Shaping a minibinder against a bacterial transketolase N-terminal domain-containing protein

This site on a bacterial transketolase N-terminal domain-containing protein posed a mixed chemical problem. Its helices displayed leucines and tyrosines close to acidic side chains, while its loops offered histidines and exposed backbone. A binder had to cover the greasy surfaces without stranding the polar groups between them. All structures and binding effects described here, however plausible, were computed rather than measured.

Target sequence: MSVFMLAEIARLVRYYILTCTTKAGSGHPTSSLSATDLMVGLMFNQFRLGFDRLIFSKGHASPLFYSLYAAAGLLKPEELYTLRKFGSAIEGHPTPKFKLAEVASGSLGQGLSVGLGMALNAKYLDKTSYLTYVLLGDSELAEGSNWEAMSLAAHYKLNNLIAILDVNRLGQANPTMHGWDLAAYEAKAQAFGWATKIIDGHDFNQIAPALSLAGTTASKPLMIIAKTIKGKGVSFLEDKDGWHGKALNEADYHRAIKKLGKINLGKTWTIKSAN

Starting minibinder, 94 residues: MKELKKFIKNSPSGLLAIGDEYDRNARRAIKLIKALGYKLSKKDEKFIDKFFKDYSKDAEKKLKDVDKMSDEEIDKIHKKIQKKWKKKIEKEIK

Computed backbone of the complex, before any changes:
């Protein structure tokens, strides 16, 4: 898929994120906006629907998850706009219309742990070749339990586990420990036995090649370390402290959607299938 | 006993990670640990079975009103549950 098509999908996905979170009055739009280009590049250019696994561990990324489905034609926009709450894995799987057992909606706060379990199961129990992708926020990776999961993944040589680290330097309330020092995250991951790739998380010419490494890193799990901008796509939201968890009011919403550029409402794109 | 403690000691989060993938299903977790090369005794299997039953009951109790909670509240409760049950695992392998 071309970079221009991916950029068009990303504009539509950002529109859906802003619209659904504004209508709901909640849903963490700026966190979803930062990871949009990464997930568009994954879902529409790499991911095998009905086969691969994707875990949204980045805090409260449900607006992004549902907006990707709307862009894929798997959820009608009017259904997206009726969602009132964007939750974690504990809320269970999506509605019956999202009967995709292969895409988990969140985790018990430790998405690498769930991804580890899936990757172990694929390689050692069920002997299947699906890949497990985990979207992580940088504040989440600062917690020690994630490094335990990383150590185990390297020990069991889980080259079928791919972590995508969204480094936007803005935690829930405050800047993160490492900020945009991607080399610091890379050094830690490499010390734990992971293959790494540093990218600009808003450049599809870097995203697509990085994602193509999935499943090719010999015996090592892969961490893609992506520099992103929280609130990307809307200048007055970009890299601003204090927007975490805030849905936009109507005035800010209308200003925001004007910043996105041309949006082809109702257009959908196909996520490829495998097997 | 010694084999299960060896698995847990190397990764206290490992048992929780396996359980979460299987919706806290002890049978599949036991099969996976065996597939990883650990020779679990019947005592180990009974411990895993009871652990996941208790873990699931605790999670259900603390999250029964999840529809009424904010995402931040859900995250805090998740972290408390994970911390509690990791500590319980660590005490069992001392």
């Amino acid at each position: 898929m071309s970079v221009f098509m991916l950029a068009e999908i990303a504009r539509l996905v950002r529109y859906y994120i802003l619209t659904c979170t504004t209508k709901a009055g909640s849903g963490h739009p700026t966190s979803s906006l930062s990871a949009t280009d990464l997930m568009v590049g994954l879902m529409f250019n790499q991911f095998r629907l009905g086969f691969d696994r994707l875990i949204f561990s980045k805090g409260h990324a449900s607006p992004l998850f549902y907006s990707l489905y709307a862009a894929a034609g798997l959820l009608k926009p009017e259904e997206l706009y009726t969602l009132r709450k964007f939750g974690s894995a504990i809320e269970g799987h999506p509605t019956p219309k999202f009967k995709l057992a292969e895409v988990a909606s969140g985790s018990l706060g430790q998405g690498l742990s769930v991804g580890l379990g899936m990757a172990l199961n694929a390689k050692y129990l069920d002997k299947t070749s699906y890949l497990t992708y985990v979207l992580l926020g940088d504040s989440e990776l600062a917690e020690g339990s994630n490094w335990e999961a990383m150590s185990l993944a390297a020990h069991y040589k889980l080259n079928n586990l791919i972590a995508i680290l969204d480094v936007n330097r803005l935690g829930q309330a405050n800047p993160t420990m490492h900020g945009w020092d991607l080399a610091a995250y890379e050094a830690k991951a490499q010390a734990f036995g992971w293959a790494t790739k540093i990218i600009d998380g808003h450049d599809f010419n870097q995203i697509a090649p990085a994602l193509s490494l999935a499943g090719t890193t010999a015996s090592k799990p892969l961490m893609i370390i992506a520099k992103t901008i929280k609130g990307k796509g809307v200048s007055f939201l970009e890299d601003k402290d204090g927007w975490h968890g805030k849905a936009l009011n109507e005035a800010d919403y209308h200003r925001a959607i004007k910043k996105l550029g041309k949006i082809n409402l109702g257009k959908t794109w196909t996520i490829k299938s495998a097997n | 006993m010694k084999e299960l403690k060896k698995f847990i000691k190397n990764s206290p989060s490992g048992l929780l990670a396996i359980g979460d993938e299987y919706d806290r299903n002890a049978r599949r977790a036991i099969k996976l640990i065996k597939a990883l090369g650990y020779k679990l005794s019947k005592k180990d299997e009974k411990f895993i079975d009871k652990f996941f039953k208790d873990y699931s009951k605790d999670a259900e109790k603390k999250l029964k009103d999840v529809d009424k909670m904010s995402d931040e509240e859900i995250d805090k409760i998740h972290k408390k549950i994970q911390k509690k049950w990791k500590k319980k695992i660590e005490k069992e392998i001392k």

In the starting model, the binder's second helix lay against target S113, G117 and M118, and its third helix covered target L120, Y124 and L125. Binder R28, K79 and K86 formed salt bridges with target D126, E143 and E148, respectively. Each new design was compared with the working design, meaning the best one found up to that point.

The first design carried N10L, in the first helix, and predicted affinity rose. The asparagine had made no lasting contact, whereas leucine packed against target L152 and Y156, and neighboring binder S11 gained a hydrogen bond to target E148. A nonpolar side chain probably suited this hydrophobic patch better than an amide did. N10L entered the working design.

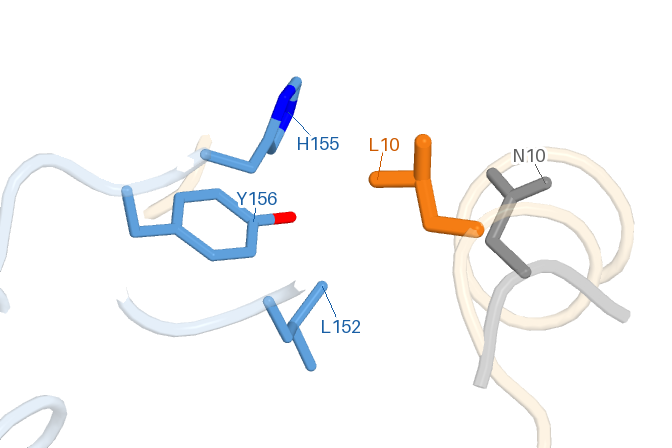
N10L is shown with the old side chain in gray, the new one in orange, and target L152, H155 and Y156 in blue. In every panel, a dashed line is a polar contact in that particular model; a bond that most other predictions lack is treated as absent in the text.

D67L, in the fourth helix, gave a poorer predicted binder. The backbone hydrogen bond from this position to target K85 disappeared, as did another from binder M69, and the leucine only grazed target S88. The substitution may have shifted the local backbone while burying little in return. D67 stayed.

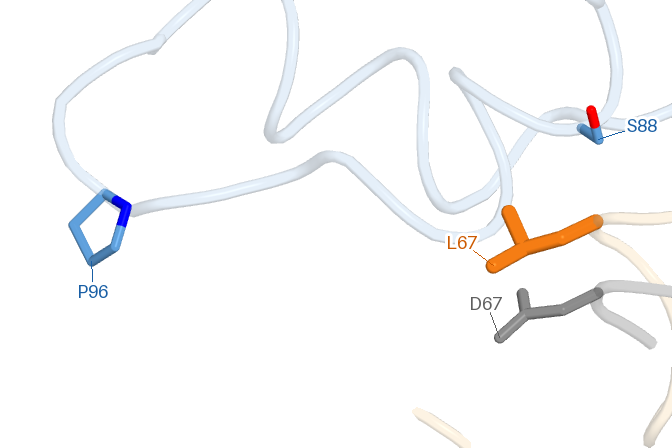
D67L is shown with target S88 and P96.

With L32F, in the third helix, predicted affinity fell sharply. Leucine had nestled against target L120 and L125, but the variant could not be placed reliably on the target. A rigid ring may have been too bulky for that space, despite being hydrophobic too. L32 was retained.

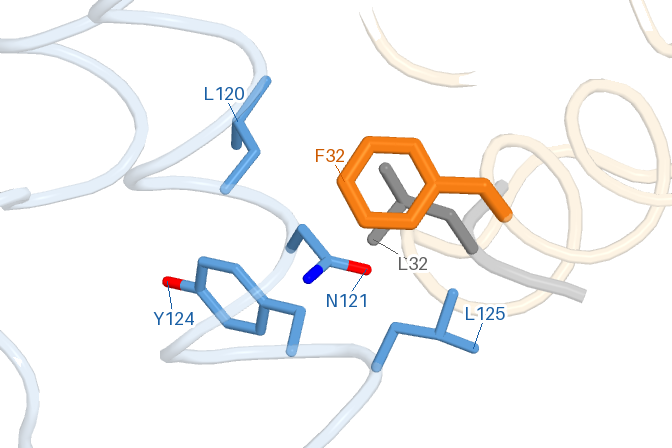
L32F is shown with target L120, N121, Y124 and L125.

L10V was inferior by the score to the working design. Valine still touched target L152, but had H155 as its other partner in place of Y156. Shorter and branched closer to the backbone, it probably covered this patch less well than leucine, which was kept.

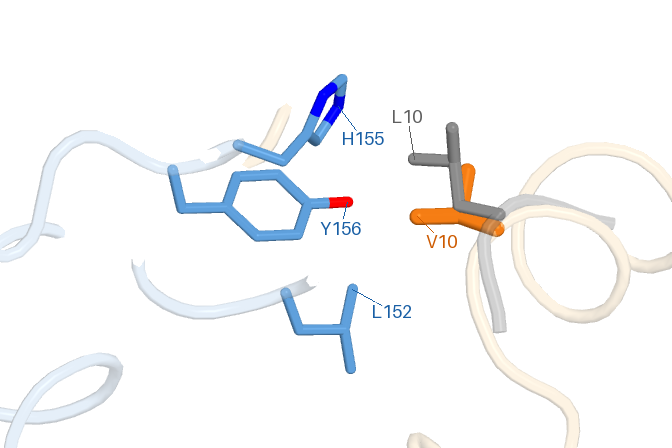
L10V is shown with target L152, H155 and Y156.

R28L, in the third helix, was predicted to be very harmful. Arginine had supplied a hydrogen bond to target N121 and a salt bridge to target D126, and leucine can form neither. Their loss was a likely cause, although the variant had no dependable bound model to inspect. The substitution was dropped.

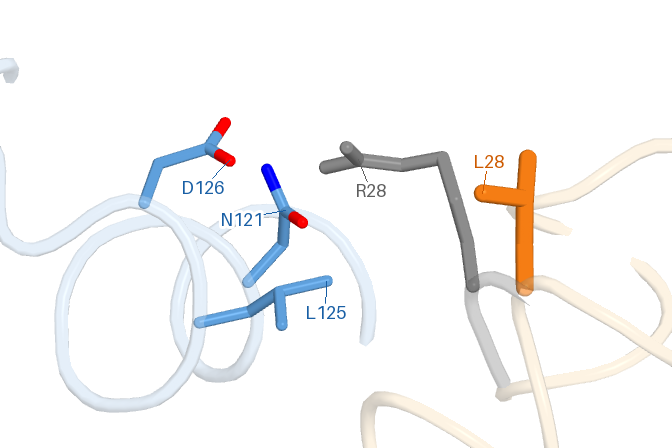
R28L is shown with target N121, L125 and D126.

D75I, in the fifth helix, left predicted affinity about the same. Aspartate and isoleucine both rested against target L108, so the greasier side chain found no new partner. Having a hydrophobic neighbor did not guarantee a gain, and D75 remained.

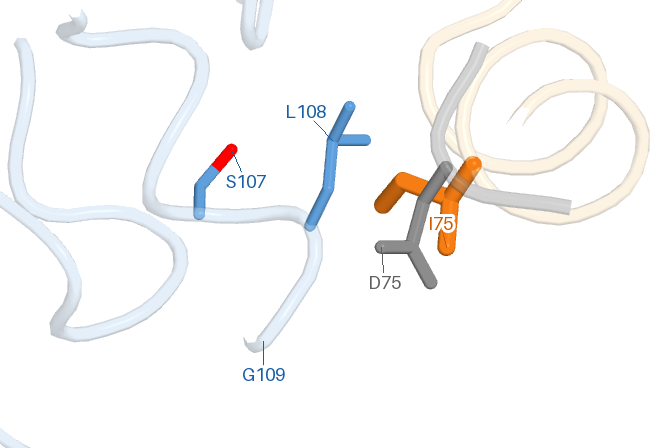
D75I is shown with target S107, L108 and G109.

One position earlier, I74M was predicted to be harmless but no real help. Methionine reached target I90, where isoleucine had lacked a stable contact. The cost of ordering a flexible side chain may have offset the extra packing. The working design was unchanged.

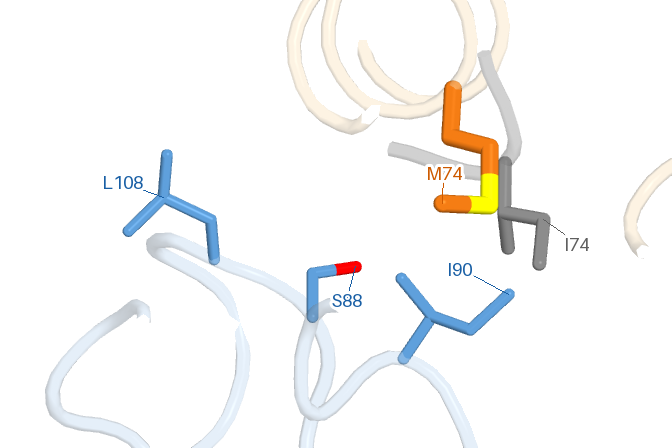
I74M is shown with target S88, I90 and L108.

Y22F, in the second helix, produced a better predicted binder. Removing the hydroxyl sacrificed a hydrogen bond to target N121, but the ring stayed against that residue and also reached target L125. Nearby, binder I18 gained packing with target L120, binder E21 with target N121, and binder D20 formed a hydrogen bond to the backbone of target G109. Binder Q82 lost its contact with target Q110. The helix seemed to settle into a fit worth more than the lost bond, and Y22F was carried forward.

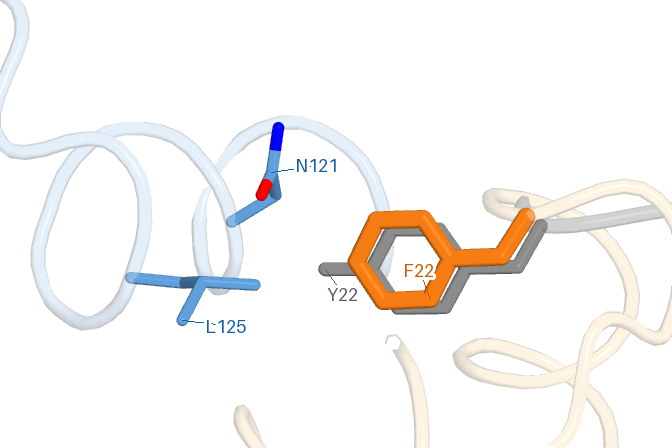
Y22F is shown with target N121 and L125.

V66P, in the fourth helix, was about level by the score. Valine had no persistent contact and proline merely brushed target K85, consistent with a position at the fringe of the interface. It was not adopted.

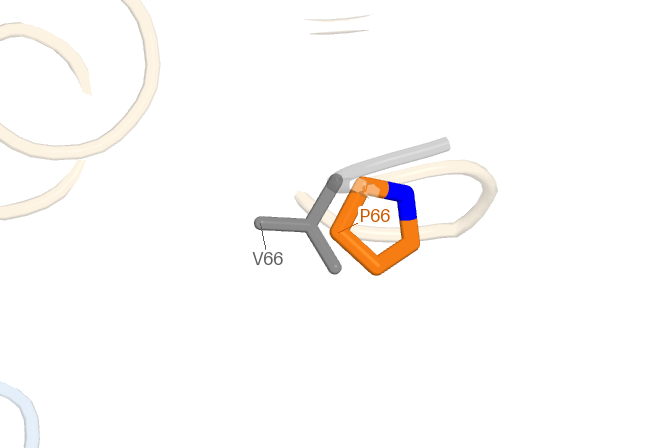
V66P is shown with no target residue near enough to draw.

The next design combined S11H, R28Y and Q82E, and predicted affinity fell steeply. In the working design, binder S11 lay in a loop against target L152, binder R28 held target N121 and D126, and binder Q82 touched target L108 and G109, hydrogen bonding to the backbone of the former. No trustworthy arrangement emerged for the variant. Losing the arginine might have been enough, given R28L, but the three effects could not be separated. None was kept.

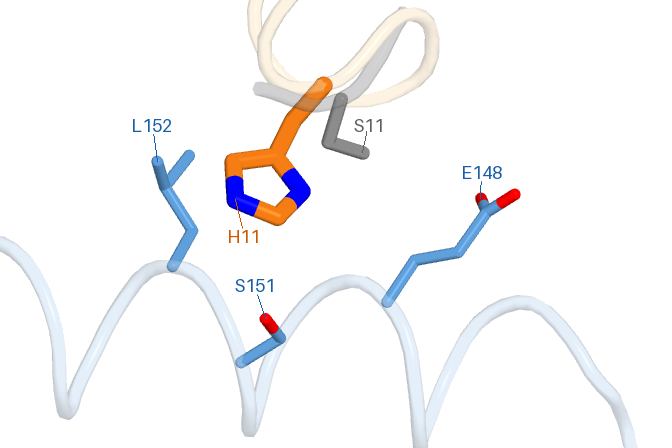
S11H is shown with target E148, S151 and L152.

Together, A35W, Y38I and M69Q were expected to hurt badly. Binder A35, in the third helix, had packed against target Y124. In the binder's loops, Y38 had hydrogen bonded to target Y156 and M69 had skimmed target K85. The new complex was too uncertain to interpret. Crowding by tryptophan and loss of the tyrosine hydroxyl were both plausible causes, and the whole set was discarded.

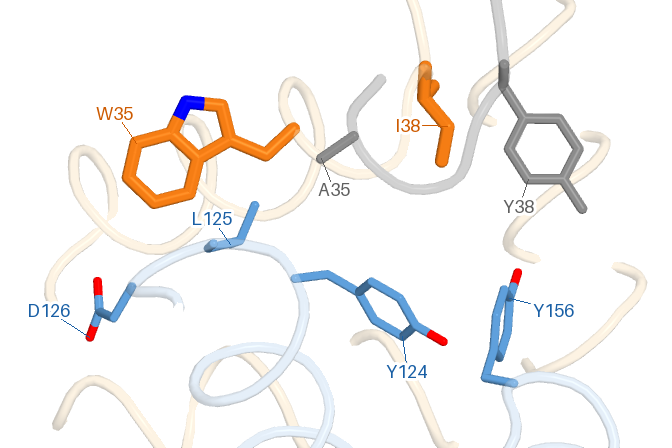
A35W and Y38I are shown with target Y124, L125, D126 and Y156.

A design with E21S, D71Y and Q82N was superior by the score. In the second helix, serine sat against target V114 and G117, where glutamate had touched G117, M118 and N121. In the fifth helix, tyrosine traded aspartate's packing and hydrogen bond at target G87 for contacts with target G27, H28, S62 and F86, while asparagine met target Q110 instead of L108 and G109. Binder S13 gained a backbone hydrogen bond to target E148, though some packing on target Y124 and L125 was lost. The ring may have filled space among the target's loops, and serine may have eased a close approach between helices, but no substitution could be credited alone. All three joined the working design.

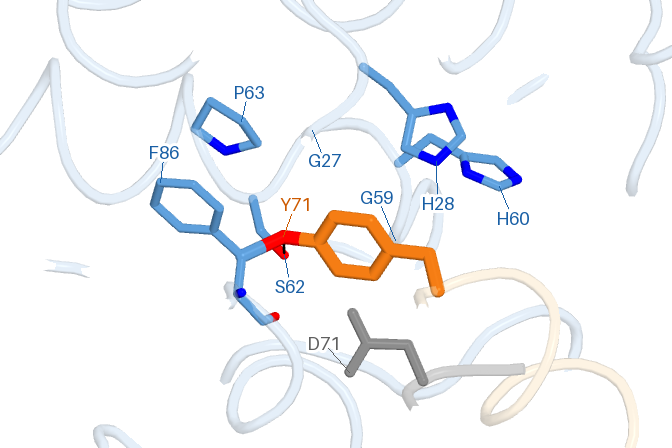
D71Y is shown with target residues including G27, H28, S62 and F86.

Changing those positions again with S21M, Y71F and N82Q lowered predicted affinity. Methionine touched target G117, M118 and N121, as glutamate once had. Phenylalanine gave up the tyrosine's partners for target H60, and glutamine stayed on target Q110. Binder H78 also reached target Q110, but binder I18 lost target L120. Extra bulk at position 21 or the missing hydroxyl at 71 could have been responsible. The working design stood.

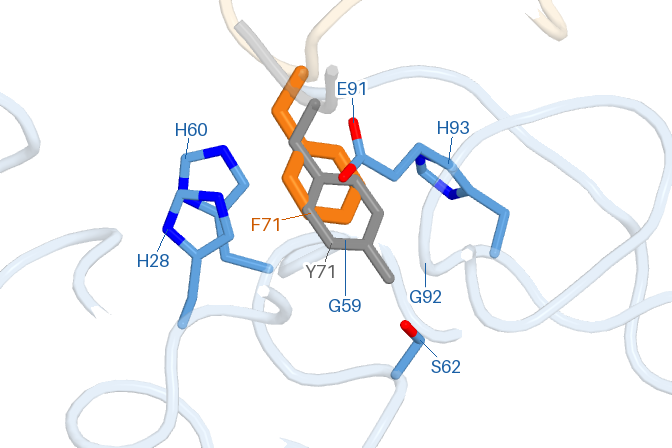
Y71F is shown with target residues including H28, H60 and S62.

R28L, repeated in the updated working design, gave a poorer predicted binder, though the drop was smaller than before. This time the model was interpretable: the bonds to target N121 and D126 were gone, and leucine scarcely reached target L125. Binder L32 also lost contact with target N121. A new hydrogen bond from binder S21 to the backbone of target G117 apparently did not compensate, and R28 stayed.

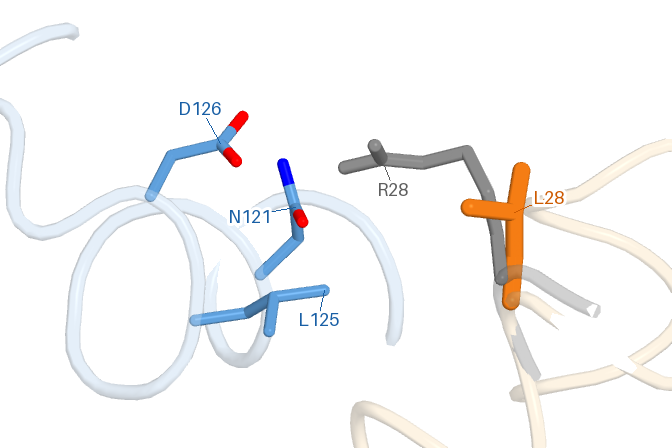
R28L is shown beside target N121, L125 and D126.

D20M, S21M and Y71F in combination were predicted to be strongly harmful. At binder position 20, methionine packed against target V114, where aspartate had only grazed Q110 and V114. Binder M21 again met target G117, M118 and N121, and binder I18 again lost target L120. The phenylalanine left the tyrosine's site, this time for target S88. These recurring losses cast suspicion on S21M and Y71F without separating them, and the contacts did not explain why this fall was so large. None was adopted.

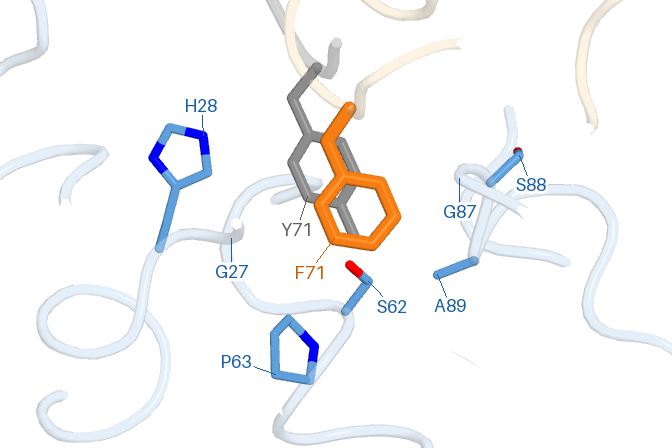
Y71F is shown with target residues including G27, H28, S62 and S88.

The best design overall carried N10L, E21S, Y22F, D71Y and Q82N. It was a far better predicted binder than the starting design, and its interface was modelled with confidence.

Final sequence: MKELKKFIKLSPSGLLAIGDSFDRNARRAIKLIKALGYKLSKKDEKFIDKFFKDYSKDAEKKLKDVDKMSYEEIDKIHKKINKKWKKKIEKEIK

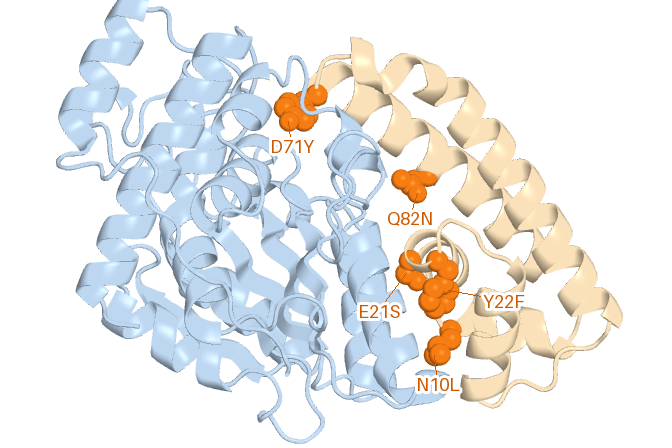
The final complex is shown with the target in pale blue, the binder in pale orange, and side chains that differ from the start as orange spheres.

For this target, the predictions favored hydrophobic side chains of well-matched size: leucine at binder position 10 against target L152 and Y156, phenylalanine at 22 beside target N121, and leucine at 32 against target L120 and L125. They also favored arginine at 28 to pair with target N121 and D126. Serine at 21, tyrosine at 71 and asparagine at 82 were favored as a set, with the tyrosine lying against target H28 and F86. The salt bridges from binder K79 and K86 persisted in the final model but were never tested by substitution.

The predictions argued against removing the arginine at 28, shortening the leucine at 10, or putting phenylalanine at 32. They also disfavored combinations containing methionine at 21 with phenylalanine at 71, or tryptophan at 35 with isoleucine at 38. Nonpolar replacements at 66, 74 and 75 offered no predicted gain, and leucine at 67 was expected to hurt. Added hydrophobic surface was best placed where it fitted a target patch and left the arginine's polar anchor intact.